The target is bacterial acyl carrier protein.

Target sequence: MTTPALSKAEVYEQLKQVLVDEFGLPADQLGPEAHLVKDLDLDSIDWIDMAVALEVKTGQELKQQELASIRTIQDVVDVIHRKLQPGQP

Starting minibinder sequence: SRRERYRQLTDYSQAFLFEGAFQIAQDARREARAAGLSGEEGAIETQRIYRRNVDAFVDYLLALQ

The predicted pose of the binder on its target:
């Protein structure tokens, strides 16, 4: 349920909320440079759980190719925000 | 919890689940569309179906071990 396009800061907050709510991660570990696998220890299920939960919050389906290129929290934010931009209202 | 159950899987089963999980998500999206849902409602239903089916798949894989 998105009215206006989300800013990068709003996408980041939504991503942090997903990671706290779904994975129990402490919010202070969720800086933009944190590696999803290396720093946050997300496994294969966590990856896809995260993507599906973000689809609810952002309206953007992360494709398998996009997920393969993502390493950090900032990468997720950048991909989602980019997908929100090209289709100006 | 879901993470605890997932972590009980062998490395082989986790690799198998990873390959199947994208298909489970795709199937969940198709099921939501078949129910007439799209947009935000479709995404909410997709998440619900996805989680149900992944949980069932994890239980199935645990039973095979």
């Amino acid at each position: 349920m998105t009215t206006p396009a989300l800013s990068k800061a709003e996408v980041y907050e939504q991503l942090k909320q997903v990671l706290v709510d779904e994975f129990g991660l402490p919010a202070d570990q969720l800086g933009p440079e944190a590696h999803l696998v290396k720093d946050l220890d997300l496994d294969s299920i966590d990856w896809i759980d995260m993507a599906v939960a973000l689809e609810v919050k952002t309206g953007q389906e992360l494709k398998q190719q996009e997920l393969a290129s993502i390493r950090t929290i900032q990468d997720v934010v950048d991909v989602i925000h980019r997908k929100l931009q090209p289709g100006q209202p | 919890s879901r993470r605890e159950r997932y972590r009980q899987l062998t490395d082989y089963s986790q690799a198998f689940l990873f390959e199947g999980a994208f298909q489970i998500a795709q199937d969940a999206r198709r099921e939501a569309r078949a129910a007439g849902l799209s947009g935000e409602e479709g995404a909410i239903e997709t998440q619900r179906i996805y989680r149900r089916n992944v949980d069932a798949f994890v239980d199935y894989l645990l039973a095979l071990q």

All structures and effects on binding described here are computational predictions, not measurements.

## Variant 1: R2F, R3K, R7Y

In the starting design, the first reference, binder Arg2, Arg3 and Arg7 form salt bridges with target Asp49, Asp46 and Asp41, respectively. Replacing all three is predicted to diminish binding. The variant cannot be placed reliably on the target, so its contacts are unknown, though losing two positive charges beside an acidic surface is a plausible cause.

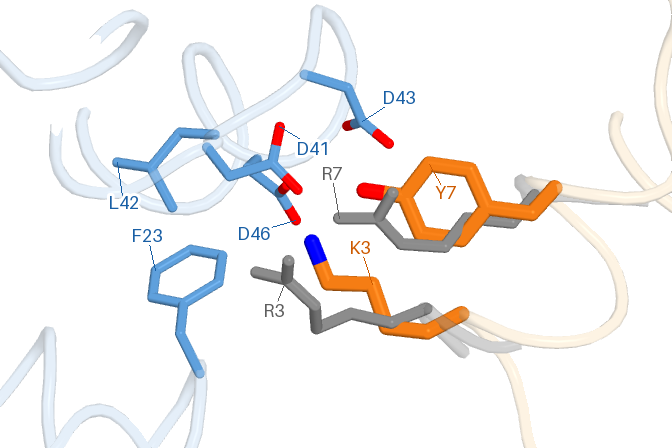
R3K and R7Y, overlaid on the reference pose near target Asp41 and Asp46, with old side chains gray, new ones orange and target residues blue. Dashes in these pictures mark polar contacts in a single prediction; the description keeps to bonds found in a majority of the models.

## Variant 2: V54K

Val54, in the binder's third helix, only grazes target Ile45. Lysine here is predicted to boost binding greatly, and the variant becomes the reference. Lys54 forms a salt bridge with target Asp49, which binder Arg2 relinquishes, while binder Tyr6 and Arg7 gain polar contacts with target Asp43. The likely benefit is a complementary charge at an underused position.

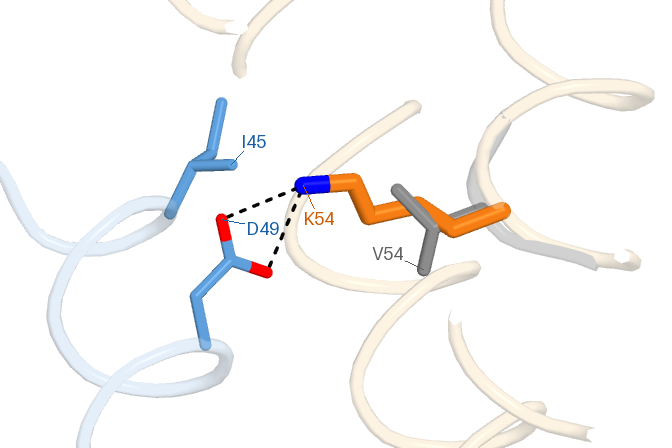
V54K beside target Ile45 and Asp49.

## Variant 3: R7N

From the binder's first helix, Arg7 pairs with target Asp41, Asp43 and Asp46. With asparagine in its place, the design is predicted to bind far worse. Asn7 makes no lasting contact, and neighboring interactions fall away. A short, neutral amide apparently cannot replace arginine's reach and charge in this acidic cluster.

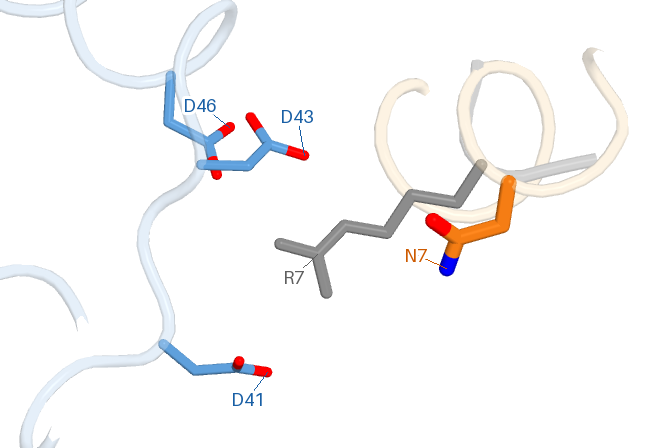
R7N with target Asp41, Asp43 and Asp46.

## Variant 4: Y6S, Y50R

Binder Tyr6 hydrogen-bonds to target Asp43 and Asp46 and rests against Ile45; binder Tyr50 covers target Ile48, Asp49 and Val52. The double mutation is predicted to diminish binding sharply. Ser6 hardly reaches the target, while Arg50 pairs with Asp49 but leaves Ile48. Lost aromatic packing probably outweighs the new salt bridge, though each mutation's share is unknown.

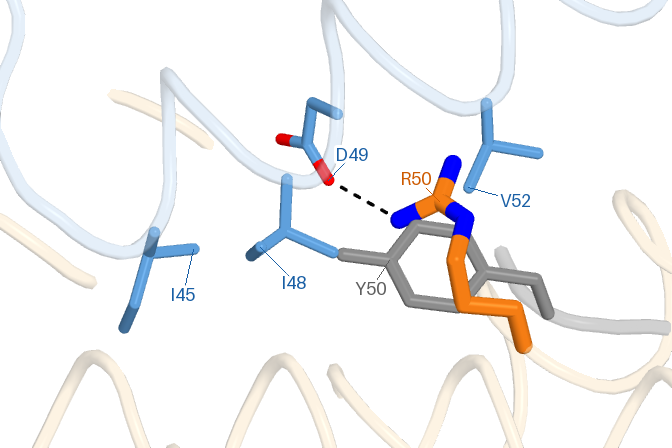
Y50R with target Ile48, Asp49 and Val52.

## Variant 5: F18Y

Phe18, in the binder's second helix, lies against target Ser44, Ile45 and Ile48. Adding a hydroxyl is predicted to diminish binding. Tyr18 loses the Ile45 contact and gains no hydrogen bond, suggesting that its polar group is poorly accommodated on this largely hydrophobic patch.

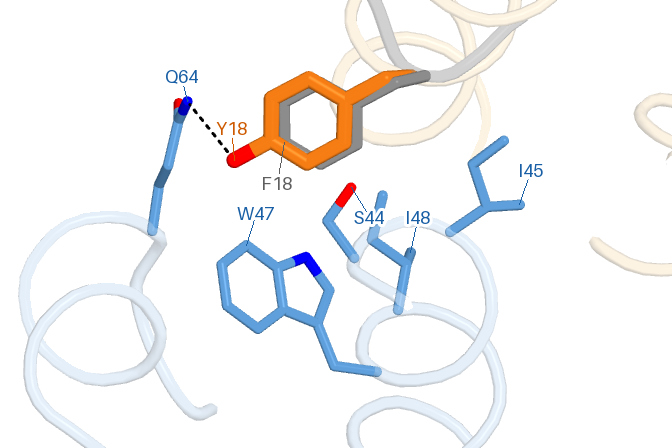
F18Y with target Ser44, Ile45 and Ile48.

## Variant 6: R3K, F18L, A21L

Binder Arg3 engages target Phe23, Asp41 and Asp46. Binder Phe18 covers the isoleucine patch, where Ala21 just brushes target Ile48. Together, the mutations leave predicted binding about the same, and the reference stands. Lys3 keeps the Asp46 salt bridge but loses Phe23; Leu18 touches only Ile48, while Leu21 reaches both isoleucines. Gains and losses in packing may cancel.

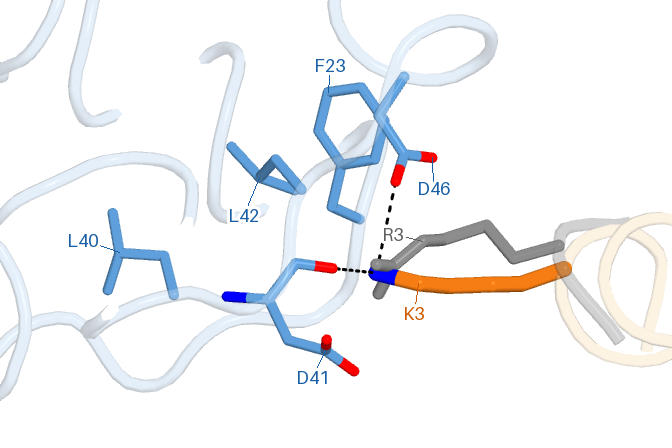
R3K with target Phe23, Asp41 and Asp46.

## Variant 7: F18L, F22W, A25K

Along the binder's second helix, Phe18 covers the isoleucine patch, Phe22 meets target Gln64, and Ala25 scarcely reaches target Ile48 and Val52. This variant is predicted to bind better and becomes the reference. Leu18 retains target Ser44 and Ile48. Trp22 lies against target Lys63 and Gln64, hydrogen-bonding to the latter, and Lys25 stretches across Ile48 and Val52 to pair with target Glu61. Broader coverage may explain the gain, which belongs to the mutations as a set.

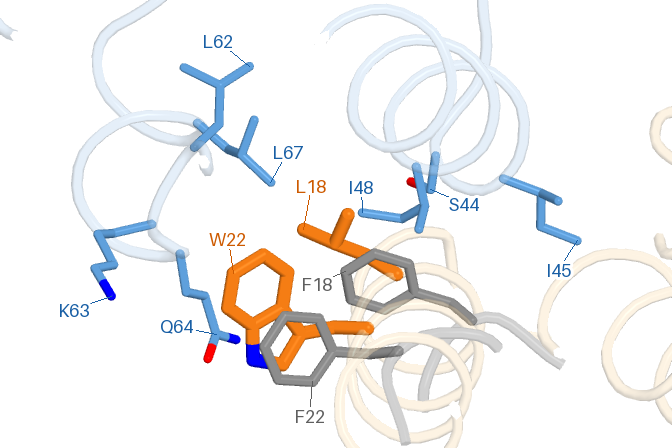
F22W and F18L with target Ser44, Ile48, Lys63 and Gln64.

## Variant 8: K54N

Binder Lys54 runs along target Ile45 and pairs with Asp49. The asparagine variant is predicted to bind much worse. Asn54 holds neither contact, and binder Tyr6 also loses Asp49. Like V54K, this suggests that the position needs length and positive charge.

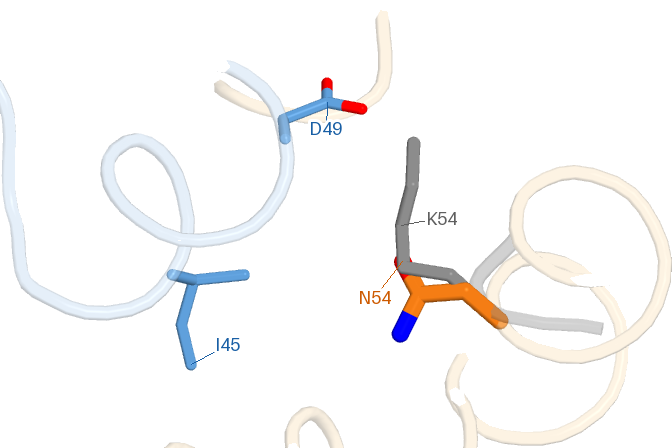
K54N beside target Ile45 and Asp49.

## Variant 9: R3F, Y6R

Binder Arg3 touches target Phe23 and pairs with Asp46, while binder Tyr6 contacts target Ile45, Asp46 and Asp49. Predicted binding hardly changes, and neither mutation is kept. Phe3 preserves the packing without the charge, and Arg6 forms salt bridges with target Asp43, Asp46 and Asp49. Moving the charge one helical turn may serve the same acidic cluster.

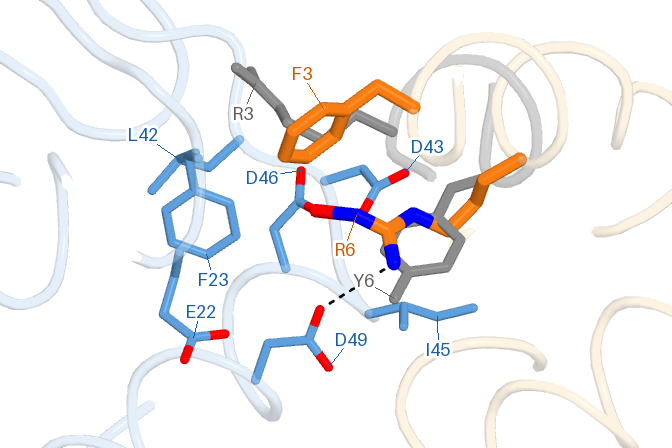
Y6R and R3F with target Phe23, Asp43, Asp46 and Asp49.

## Variant 10: R3K, E19R, E40L

Besides contacting target Phe23 and Asp46, binder Arg3 hydrogen-bonds to the target backbone at Leu40 and Asp41. Binder Glu19 hydrogen-bonds to target Gln64, and binder Glu40 has no stable partner. The combination is predicted to diminish binding greatly. Lys3 keeps only the Asp46 salt bridge, Arg19 disengages, and Leu40 merely skims target Val56. Binder Arg2 also loses its salt bridges, so the cost may be spread over several polar contacts.

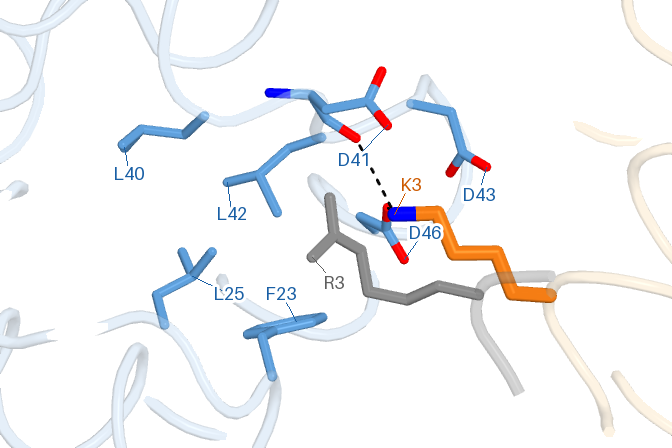
R3K with target Phe23, Leu40, Asp41 and Asp46.

## Variant 11: E40W, A43D

In the binder's third helix, Glu40 is unengaged and Ala43 sits against target Glu55 and Val56. The variant is predicted to bind about as well as the reference, which stays. Trp40 only grazes Val56, and Asp43 retains alanine's packing despite the like charge of Glu55. A new salt bridge from binder Lys25 to Glu55 may offset the repulsion.

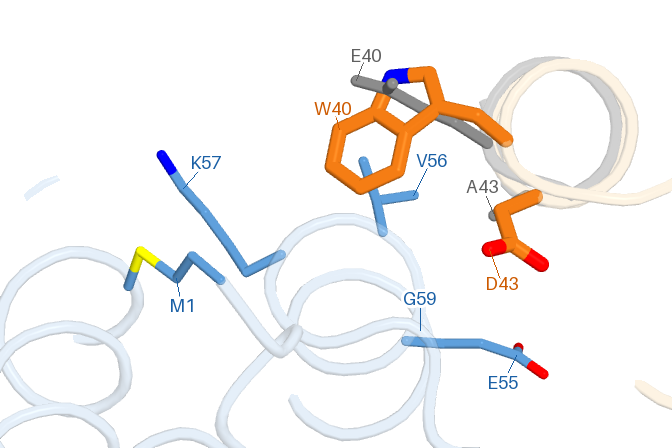
A43D and E40W near target Glu55 and Val56.

## Variant 12: K25A

Binder Lys25 contacts target Ile48, Val52 and Glu61. Restoring alanine has little predicted effect on binding, and the reference keeps lysine. Ala25 loses the salt bridge and most of the packing, so the contacts do not explain the result. Variant 7's gain probably owes more to F18L, F22W or both.

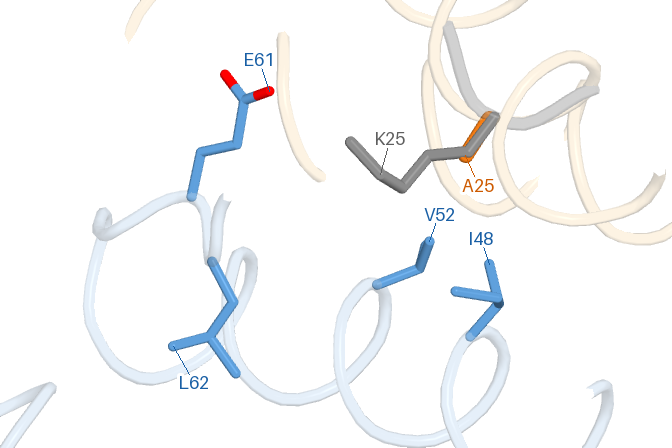
K25A with target Ile48, Val52 and Glu61.

## Variant 13: Y6H, R29K

Binder Tyr6 rests on target Ile45 and Asp46 and hydrogen-bonds to Asp49; binder Arg29 pairs with target Glu55 and Glu61. These mutations are predicted to boost binding, and both enter the reference. His6 keeps Ile45 and hydrogen-bonds to target Asp43 and Asp46, while Lys29 preserves both salt bridges. The smaller polar ring may suit the aspartate cluster, although neither mutation is tested alone.

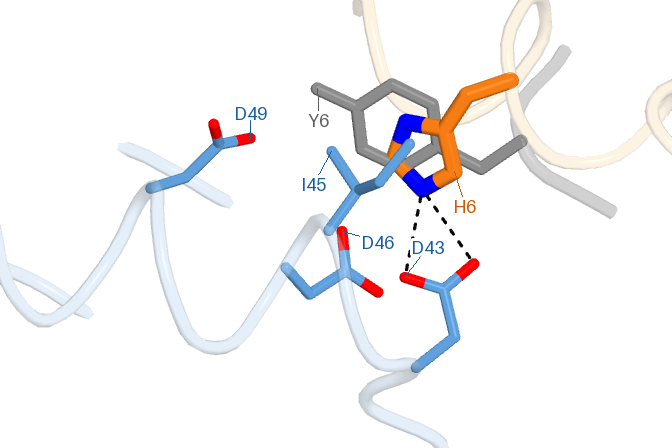
Y6H with target Asp43, Ile45, Asp46 and Asp49.

## Variant 14: H6W

Binder His6 combines packing against target Ile45 with hydrogen bonds to Asp43 and Asp46. With tryptophan, the design is predicted to bind worse. Trp6 retains only Ile45, and binder Gln14 loses contacts with target Ser44. The bulky indole seems to sacrifice hydrogen bonding and disturb the neighboring fit.

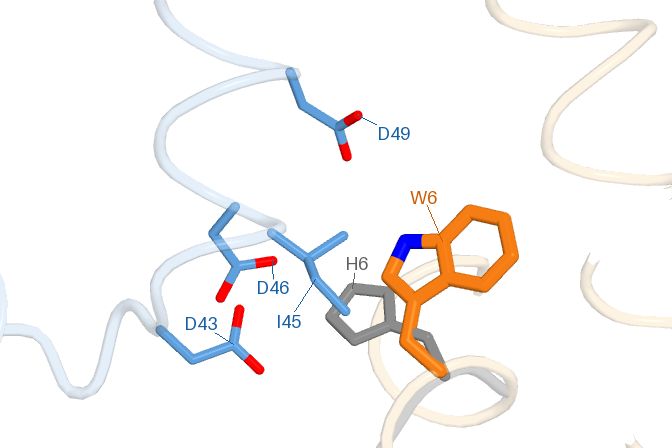
H6W with target Asp43, Ile45 and Asp46.

## Variant 15: Y50K

Binder Tyr50 spans target Ile48, Asp49 and Val52 and hydrogen-bonds to Asp49. Lysine is predicted to diminish binding severely. Like arginine in variant 4, it gains a salt bridge to Asp49 and loses Ile48; binder Arg3 and Arg7 also lose contacts. Charge appears to be a poor substitute for this ring's broad surface.

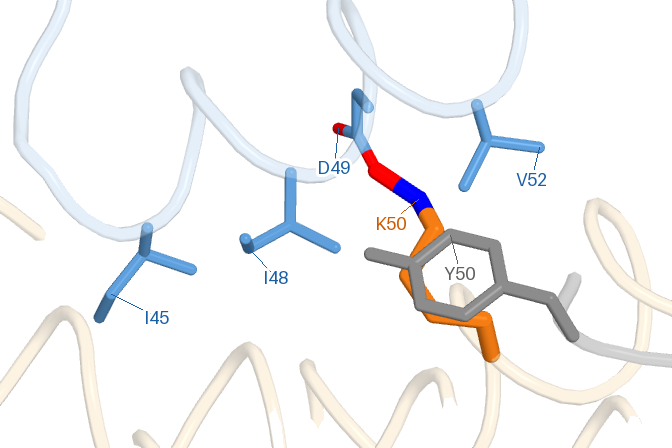
Y50K with target Ile48, Asp49 and Val52.

## Variant 16: S1P, W22F, K29R

The binder's terminal Ser1 makes no persistent contact, its Trp22 engages target Lys63 and Gln64, and its Lys29 pairs with target Glu55 and Glu61. The variant is predicted to bind worse. Pro1 remains unengaged, and Arg29 keeps both salt bridges. Phe22 gains target Ile48 and Leu67 but loses Lys63 and the Gln64 hydrogen bond. That bond may matter, though the other mutations could contribute.

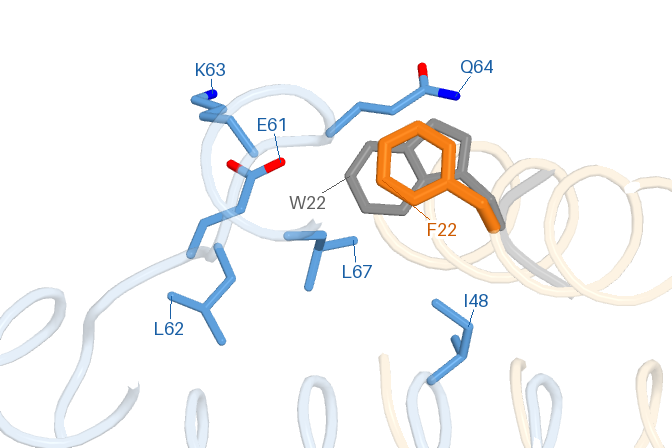
W22F with target Ile48, Lys63, Gln64 and Leu67.

## What the predictions favor

Variant 13 is the best design, predicted to bind far better than the start. It carries Y6H, F18L, F22W, A25K, R29K and V54K.

Final sequence: SRRERHRQLTDYSQAFLLEGAWQIKQDAKREARAAGLSGEEGAIETQRIYRRNKDAFVDYLLALQ

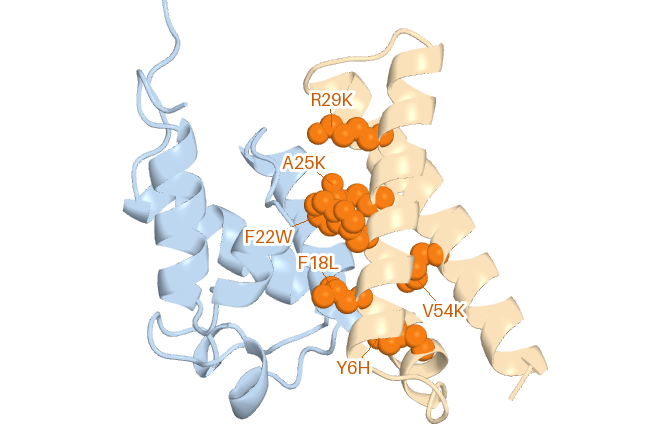
The final complex, with the target pale blue, the binder pale orange and side chains that differ from the start as orange spheres.

The predictions favor a binder that covers target Ile45, Ile48 and Val52 with nonpolar surface and meets the surrounding acids with long, positive side chains. Single mutations give the clearest support to three binder residues: Arg7 at the aspartate cluster, Lys54 beside target Asp49, and aromatic Tyr50 across target Ile48 and Val52.

Evidence drawn largely from combined mutations favors a compact hydrogen-bonding ring at binder position 6, a nonpolar residue at 18, tryptophan at 22 and a positive residue at 29. Positions 25, 40 and 43 appear more tolerant. The changes to avoid are short, neutral residues at 7 or 54, tryptophan at 6, tyrosine at 18, and exchanging the ring at 50 for another positive charge.